An exposed beta strand poses a double chemical problem: its backbone needs hydrogen-bond partners in the right register, while the side chains around it need neighbours of matching shape and charge. The site considered here, on the urease accessory protein UreE from Acidobacteriota, combined such strands with hydrophobic residues, acids and several arginines. Structures and changes in binding alike came from a computational model of the interface, and none was measured.

Target sequence: MPETARGYVHDTITLGWEERIKARGRRRTDGGVEFGTTLPRGTVLQDGDCFVFDEHRLRVAVVARREPVFVIKPATPAEWGLFAYQIGNSHQPLMFTEHEIVCPAVPGLEPVLSYHRIPYAPGLRAFTPVAQGPGHEHRL

The starting design, a 79-residue minibinder: VKTKKKKTKTGKELSELGAAFIKPDKSAKFLSSGEFESKKNGVLPFKDRRVLLSKESFEKLDDDTDDDVEFEVIIEEEQ

The two are predicted to dock like this:
């Protein structure tokens, strides 16, 4: 992205996936600047997104932290459907690439994969879960 | 001449504004009139009004689960 604001301080904020899915929260940039967000619900901070604070002449770019993941490579269309269903039914996060189901390496994930005998390998990725639906997560 | 009005807003109301609050010095919190630039979300301009949060309200931002949490905000208006 071309720099459009000369004279700005260029900072970053390095965030894991759990931090990037939160629309509201207190944040601290990698340079130590404190700020807060109240973005529309469902907003996910993506790698390369930027907060621009004109009065402070500050640009803060989001850097998605690469995190431990489990990588699953379904061999058939049926396996794609089955594995994704089993993981989602257990209320565990996932994302998809062209050839993979990817899950964060959090403690609750591996027992689900083992229970369903889903083959997986460790990896390191920027992870963004598929959406879990508007407004369902925390009320009603 | 600018005036300041104290108002109460819920977490849902603040999220609908689409705001970022920055603390550039030791004692003040401000809504920047800048923007959030995103490939996926487009450019999201923050509201033109200067919405200020107290320190106590700013700390409540950590609770992202409750749309009904109340924030004390200060809105600067021109006369």
């Amino acid at each position: 992205m071309p720099e459009t604001a000369r004279g700005y301080v260029h900072d970053t904020i390095t965030l894991g996936w759990e931090e990037r899915i939160k629309a509201r929260g207190r944040r601290r940039t990698d340079g130590g600047v404190e700020f807060g967000t109240t973005l529309p619900r469902g907003t996910v901070l993506q790698d390369g997104d930027c907060f621009v604070f004109d009065e402070h002449r500050l640009r803060v770019a989001v850097v998605a932290r690469r995190e431990p993941v489990f990588v699953i490579k379904p061999a058939t269309p049926a396996e794609w459907g089955l594995f994704a269903y089993q993981i989602g039914n257990s209320h565990q996060p996932l994302m998809f690439t062209e050839h993979e189901i990817v899950c964060p390496a959090v403690p609750g994930l591996e027992p689900v994969l083992s229970y369903h005998r889903i083959p997986y390998a460790p990896g390191l990725r920027a992870f963004t879960p598929v959406a879990q639906g508007p407004g369902h997560e925390h009320r009603l | 001449v600018k005036t300041k009005k104290k108002k109460t807003k819920t977490g849902k109301e603040l999220s609908e504004l689409g705001a970022a609050f920055i603390k550039p010095d030791k004692s003040a919190k401000f809504l920047s009139s800048g923007e959030f630039e995103s490939k996926k979300n487009g450019v999201l301009p923050f509201k033109d009004r200067r919405v200020l949060l107290s320190k106590e309200s700013f700390e409540k931002l950590d609770d992202d689960t409750d749309d009904d949490v109340e924030f004390e905000v200060i809105i600067e208006e021109e006369q």

Each mutant was made from the current lead, initially this design, and compared with it.

The first mutant combined A19G, I22P and F46A. Binder Ala19 had hydrogen-bonded to target Thr38, Ile22 had rested against target Val33, Phe53 and His56, and Phe46 had no steady partner. The predicted outcome for engagement of the target was a large loss, and no reliable pose emerged. Proline lacks an amide hydrogen and may have distorted the strand, though any of the replacements could have contributed.

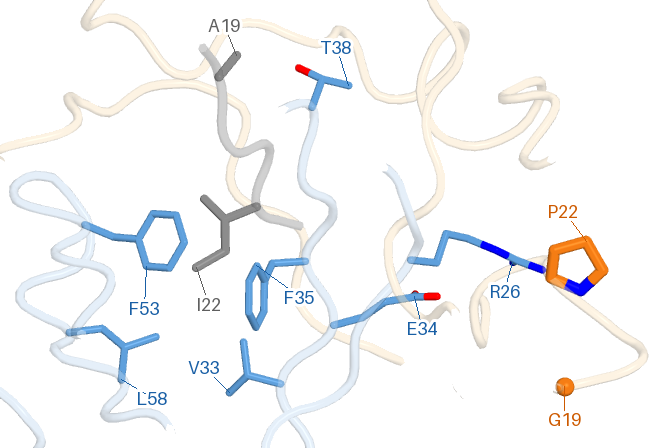
I22P and A19G overlaid on the earlier pose near target Val33, Thr38 and Phe53, with old side chains gray, new ones orange and target residues blue. Throughout, dashed lines are the polar contacts of just the one model drawn; the text goes by what most predictions agree on, which may be fewer bonds.

Next came D62G and F71D. Binder Asp62 had only grazed target Gly25, and Phe71 made no lasting target contact. With these replacements, predicted affinity fell steeply and the binder could not be placed with confidence. Such sparse contacts did not explain the result; a charge in place of Phe71 may have destabilized the binder's own fold.

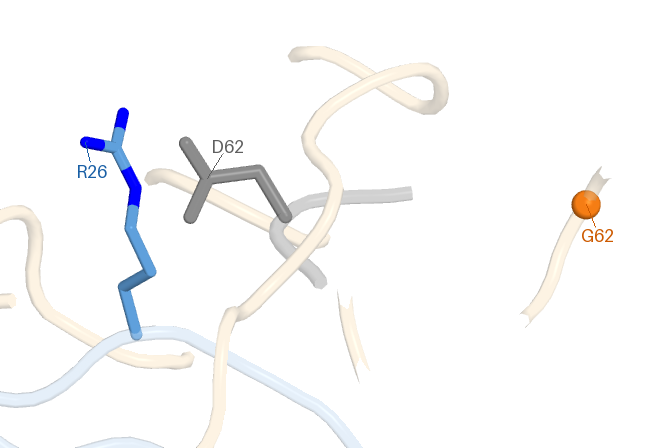
D62G overlaid on the earlier pose beside target Arg26.

E59D, L61A and D64Y were tried together. Binder Glu59 had brushed target Arg26, Leu61 had lain against target Arg24, Gly25 and Gly36, and Asp64 had no regular partner. The model expected binding to fall sharply and found no dependable pose. Glycines leave room for a partner's side chain, so shortening Leu61 plausibly left a hollow, although it was not tested alone.

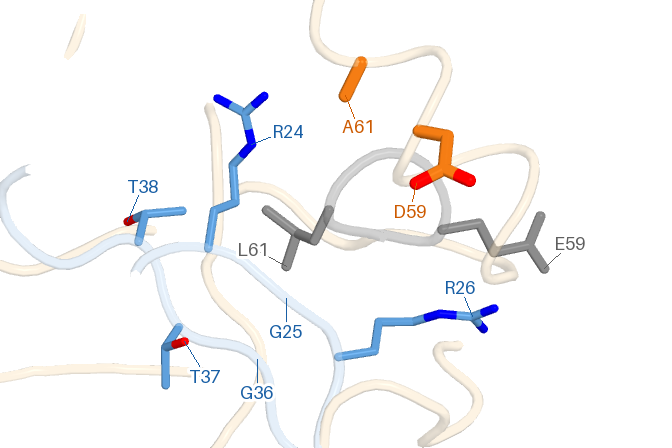
L61A and E59D overlaid on the earlier pose near target Arg24, Gly25, Arg26 and Gly36.

K23R changed a binder lysine whose backbone paired with target Glu34. Under this replacement, predicted binding was essentially unaffected, and the current lead stayed. Arginine showed no steady target contact, but it kept the positive charge, which may have been why the exchange was tolerated.

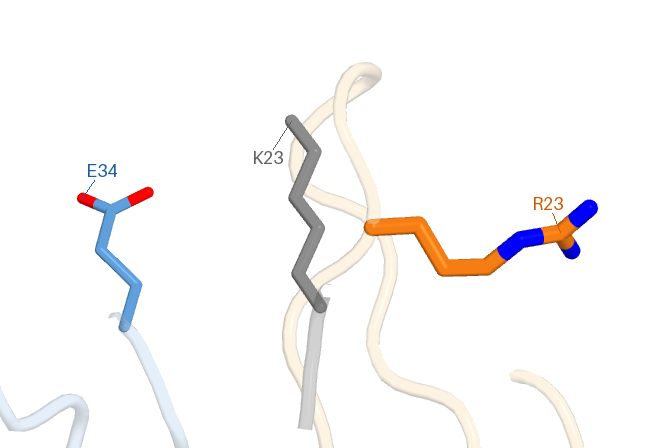
K23R beside target Glu34.

K23R then appeared with F21D and D62E. Binder Phe21 and Lys23 had paired through their backbones with target Gly36 and Glu34, while Asp62 skimmed Gly25. The computed outcome for engagement was a heavy loss, with the pose left uncertain. Since K23R alone had been neutral, suspicion fell on the others, especially F21D, because aspartate is a poor strand former.

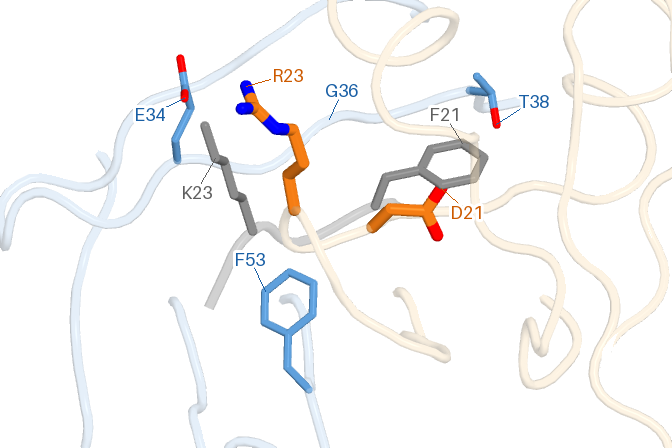
F21D and K23R near target Glu34, Gly36, Thr38 and Phe53.

I22L altered the binder side chain that met target Val33, Phe53 and His56. Where this replacement was made, predicted affinity climbed, and the mutant became the current lead. Leucine kept Phe53 and His56 but no longer reached Val33. It branches farther from the backbone than isoleucine and perhaps fitted the rings more comfortably, though the contacts alone did not account for the gain.

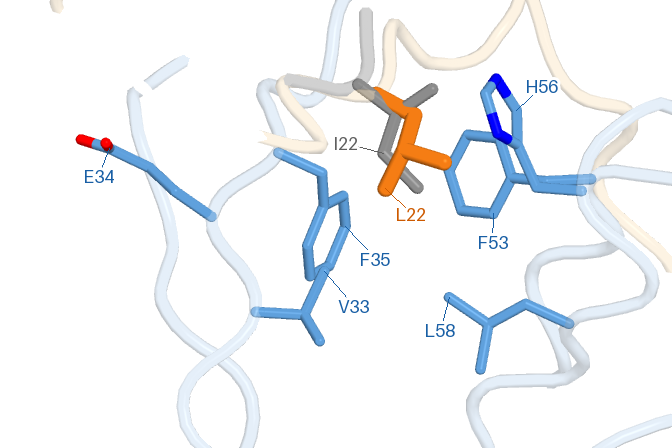
I22L among target Val33, Phe53, His56 and Leu58.

Another mutant carried A19G, F36M and S38E. Binder Ala19 had bonded to target Thr38, Phe36 had nestled among target Leu39, Thr43, Leu45, Asp49 and Phe51, and Ser38 had hydrogen-bonded to Asp49. The model expected binding to drop greatly and offered no trustworthy pose. Methionine may have filled the hydrophobic patch poorly, and glutamate would have put a negative charge beside Asp49.

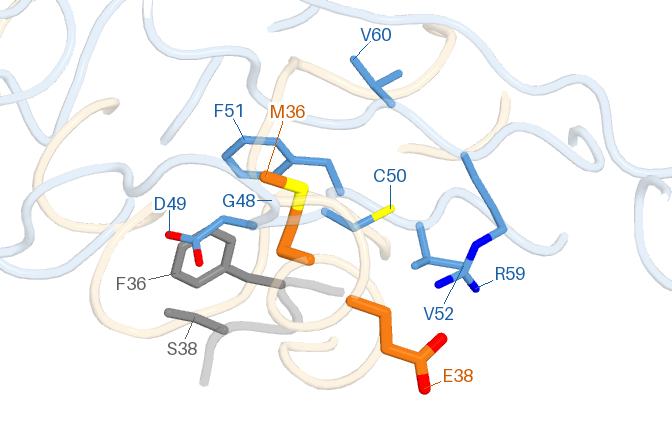
F36M and S38E overlaid on the earlier pose near target Asp49, Cys50 and Phe51.

A19G was next paired with G18Y. Binder Gly18 had made only glancing contact with target Thr38, to which Ala19 was hydrogen-bonded. Under these replacements, predicted binding was better, making this the current lead. Tyr18 formed a backbone hydrogen bond to Thr38, and Gly19 kept the backbone pairing while losing the other bond. Binder Leu22 reached target Val33 and Asp63 formed a salt bridge with target Arg27, while the bridge from Asp67 to target Arg41 disappeared. The pair may have reseated the binder slightly, and it showed that glycine at 19 could be tolerated.

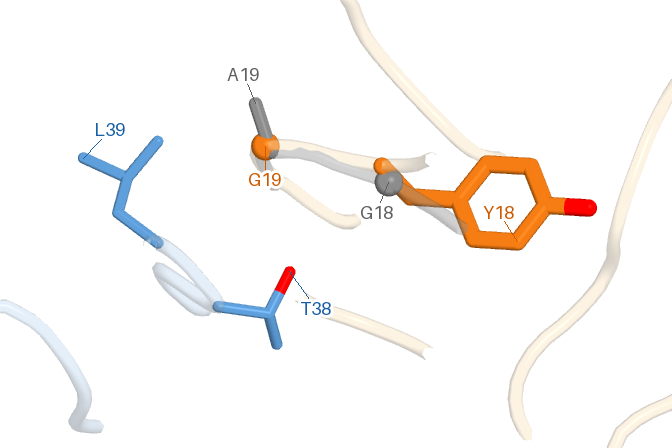
G18Y and A19G beside target Thr38 and Leu39.

S15M replaced a serine in the binder's first helix that hydrogen-bonded to target Arg24 and lay against Leu39 and Pro40. The predicted outcome for engagement was a large loss. Methionine leaned on target Arg24 and Arg41 without the hydrogen bond, and binder Asp63 lost its bridge to Arg27. The longer side chain probably did not fit where serine had.

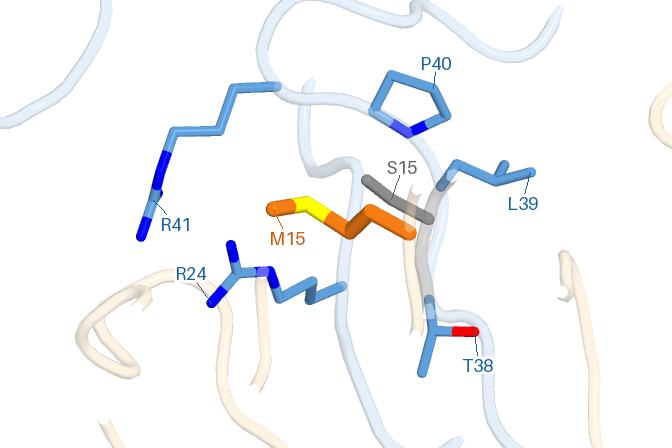
S15M near target Arg24, Leu39, Pro40 and Arg41.

S33D came with E37P. Binder Ser33 had scarcely met target Phe53, whereas Glu37 paired with the backbone of target Cys50, touched Val52 and formed a salt bridge with Arg59. Here predicted affinity dropped a long way. Neither new residue held a steady contact, and binder Leu22 lost target Val33 and Leu58. Proline can supply neither an amide hydrogen nor a charge, making it the likelier cause.

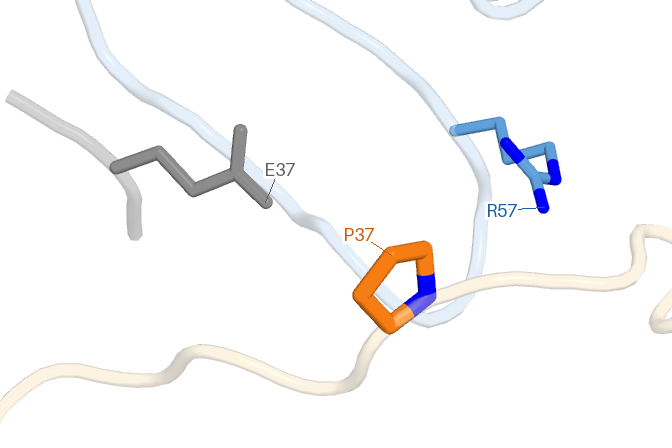
E37P near target Arg57, with the old binder overlaid on the new pose.

S15Y, E37V and D66Q changed three polar binder residues: Ser15, bonded to target Arg24; Glu37, bridged to target Arg59; and Asp66, bridged to target Arg41. The model expected binding to fall severely and could not settle on a pose. Removing acids that faced arginines and enlarging position 15 were both plausible causes, and could not be separated.

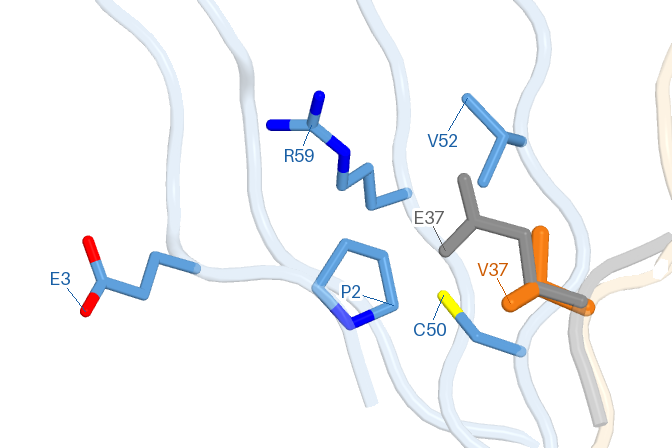
E37V near target Cys50, Val52 and Arg59.

S15W returned to the binder serine beside target Arg24, Leu39 and Pro40. Under this replacement, modelled binding was much worse. Tryptophan lay against target Arg24 and Thr38, while binder Tyr18 lost its bond to Thr38 and Leu22 lost target Val33 and Leu58. As with methionine, extra bulk seemed to displace the binder.

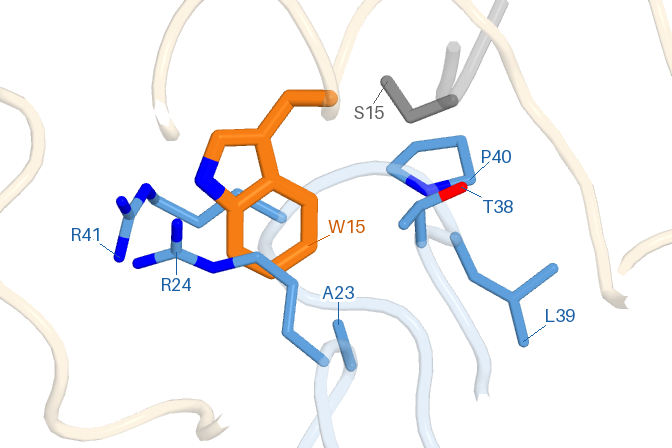
S15W near target Arg24, Thr38, Leu39 and Pro40.

R50H and F58I followed. Binder Arg50 had formed a salt bridge with target Glu55, and Phe58 had covered target Arg26, Phe35 and Gly36. The computed outcome for engagement was a major loss. Histidine found no steady partner, and isoleucine only skimmed Arg26 and Gly36. A shorter, mostly neutral residue probably could not reach the acid, nor a branched chain replace a flat ring, but their shares of the loss were unknown.

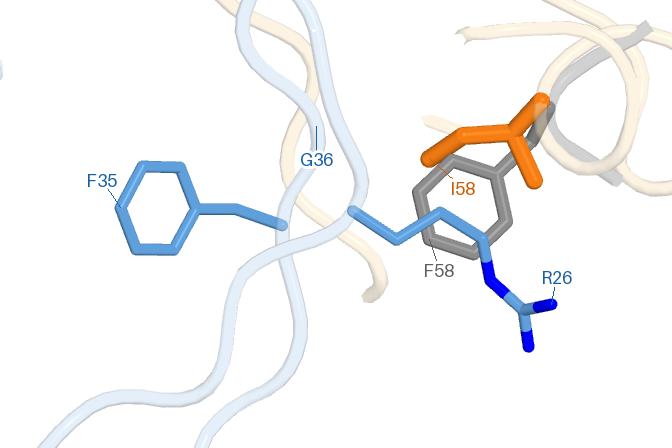
F58I near target Arg26, Phe35 and Gly36.

Y18F was combined with F21L. Binder Tyr18 had bonded through its backbone to target Thr38, and Phe21 had paired with target Gly36 while resting on Thr38. Where these replacements were made, predicted affinity plunged, and no convincing pose remained. Backbone bonds did not explain this, since both new residues could still make them; the tyrosine hydroxyl or the ring at 21 may have mattered.

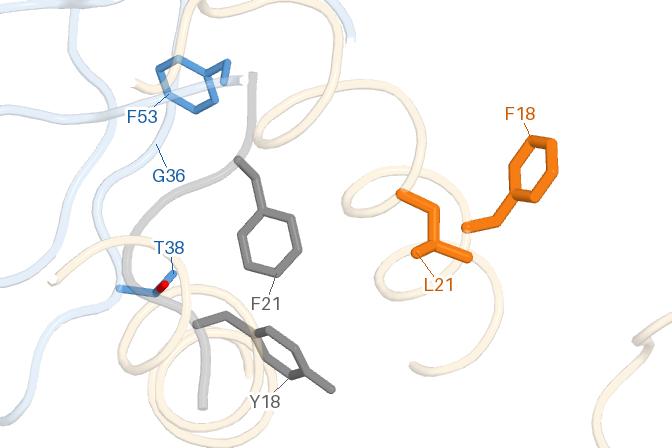
F21L and Y18F overlaid on the earlier pose near target Gly36, Thr38 and Phe53.

K9L, G19A and K40E formed the next mutant. Binder Lys9 had no steady target contact, Gly19 paired with target Thr38, and Lys40 touched target Gln46. The model expected binding to fall. Ala19 regained its extra bond to Thr38, Glu40 still touched Gln46 and Leu9 stayed clear, but binder Asn41 lost target Thr43. The charge reversal may have unsettled that loop, though the contacts gave no clear answer.

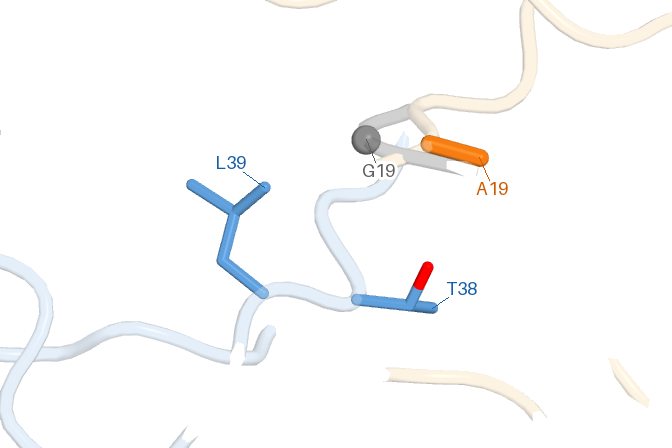
G19A beside target Thr38 and Leu39.

S15T and Y18L altered the binder serine bonded to target Arg24 and the tyrosine bonded to target Thr38. Under this pair, predicted binding was far worse. Both bonds survived, and threonine added one to the backbone of Thr38, yet binder Leu22 lost target Val33 and Leu58, and Pro24 lost target His56. Either the added methyl or the missing ring may have shifted the strand at a distance.

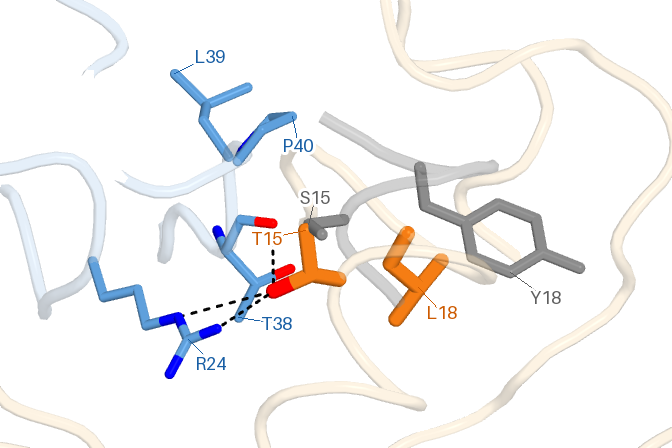
S15T and Y18L near target Arg24, Thr38, Leu39 and Pro40.

G11L, G19A and S32T were made together. Binder Gly11 had just brushed target Arg24, Gly19 paired with target Thr38, and Ser32 hydrogen-bonded to target Glu55. The predicted outcome for engagement was an improvement, and the mutant became the current lead. Leu11 settled against Arg24 and Thr38, Ala19 recovered its extra bond, and Thr32 bonded to target His56 instead of Glu55. Leucine plausibly filled space along the arginine's hydrocarbon stem, although no single replacement could be credited.

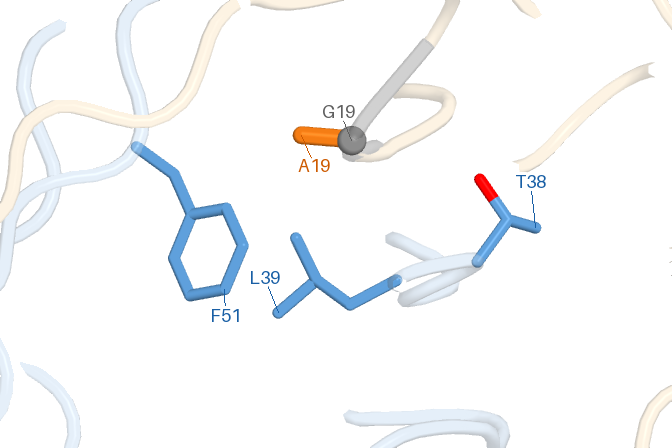
G19A near target Thr38, Leu39 and Phe51.

This mutant was the best design overall, with a confidently modelled interface and predicted binding far better than at the start. It carried G11L, G18Y, I22L and S32T, position 19 having returned to alanine.

Final sequence: VKTKKKKTKTLKELSELYAAFLKPDKSAKFLTSGEFESKKNGVLPFKDRRVLLSKESFEKLDDDTDDDVEFEVIIEEEQ

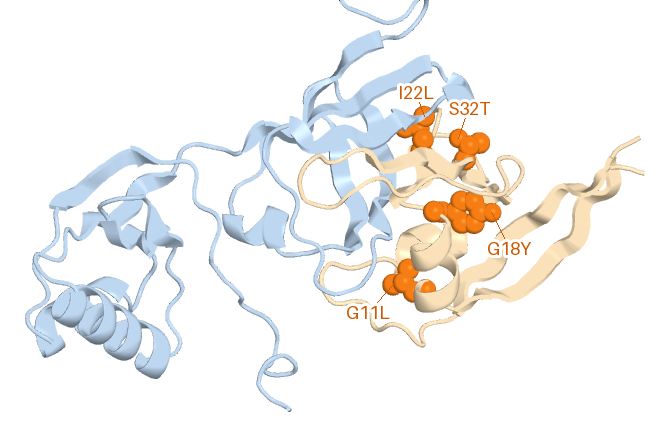
The final complex, with the target pale blue, the binder pale orange and side chains that differ from the start as orange spheres.

The predictions favored a binder that paired two strands with this target: binder residues 19, 21 and 23 with target Thr38, Gly36 and Glu34, and binder residues 35 and 37 with target Val52 and Cys50. Around that framework they favored leucine at 22 against target Phe53 and His56, and the best design kept phenylalanines at 21, 36 and 58, leucines at 11 and 61, and tyrosine at 18. Its polar partners matched the target's: binder Glu37, Asp62, Asp63 and Asp67 faced arginines, Arg50 faced target Glu55, and Ser38 and Asn41 bonded to target Asp49.

The clearest thing to avoid was bulk at binder position 15, where the predictions favored serine. Evidence from combined replacements also argued against proline in the pairing strands, smaller side chains at the hydrophobic positions, removal of acids facing arginines, and a new acid beside target Asp49.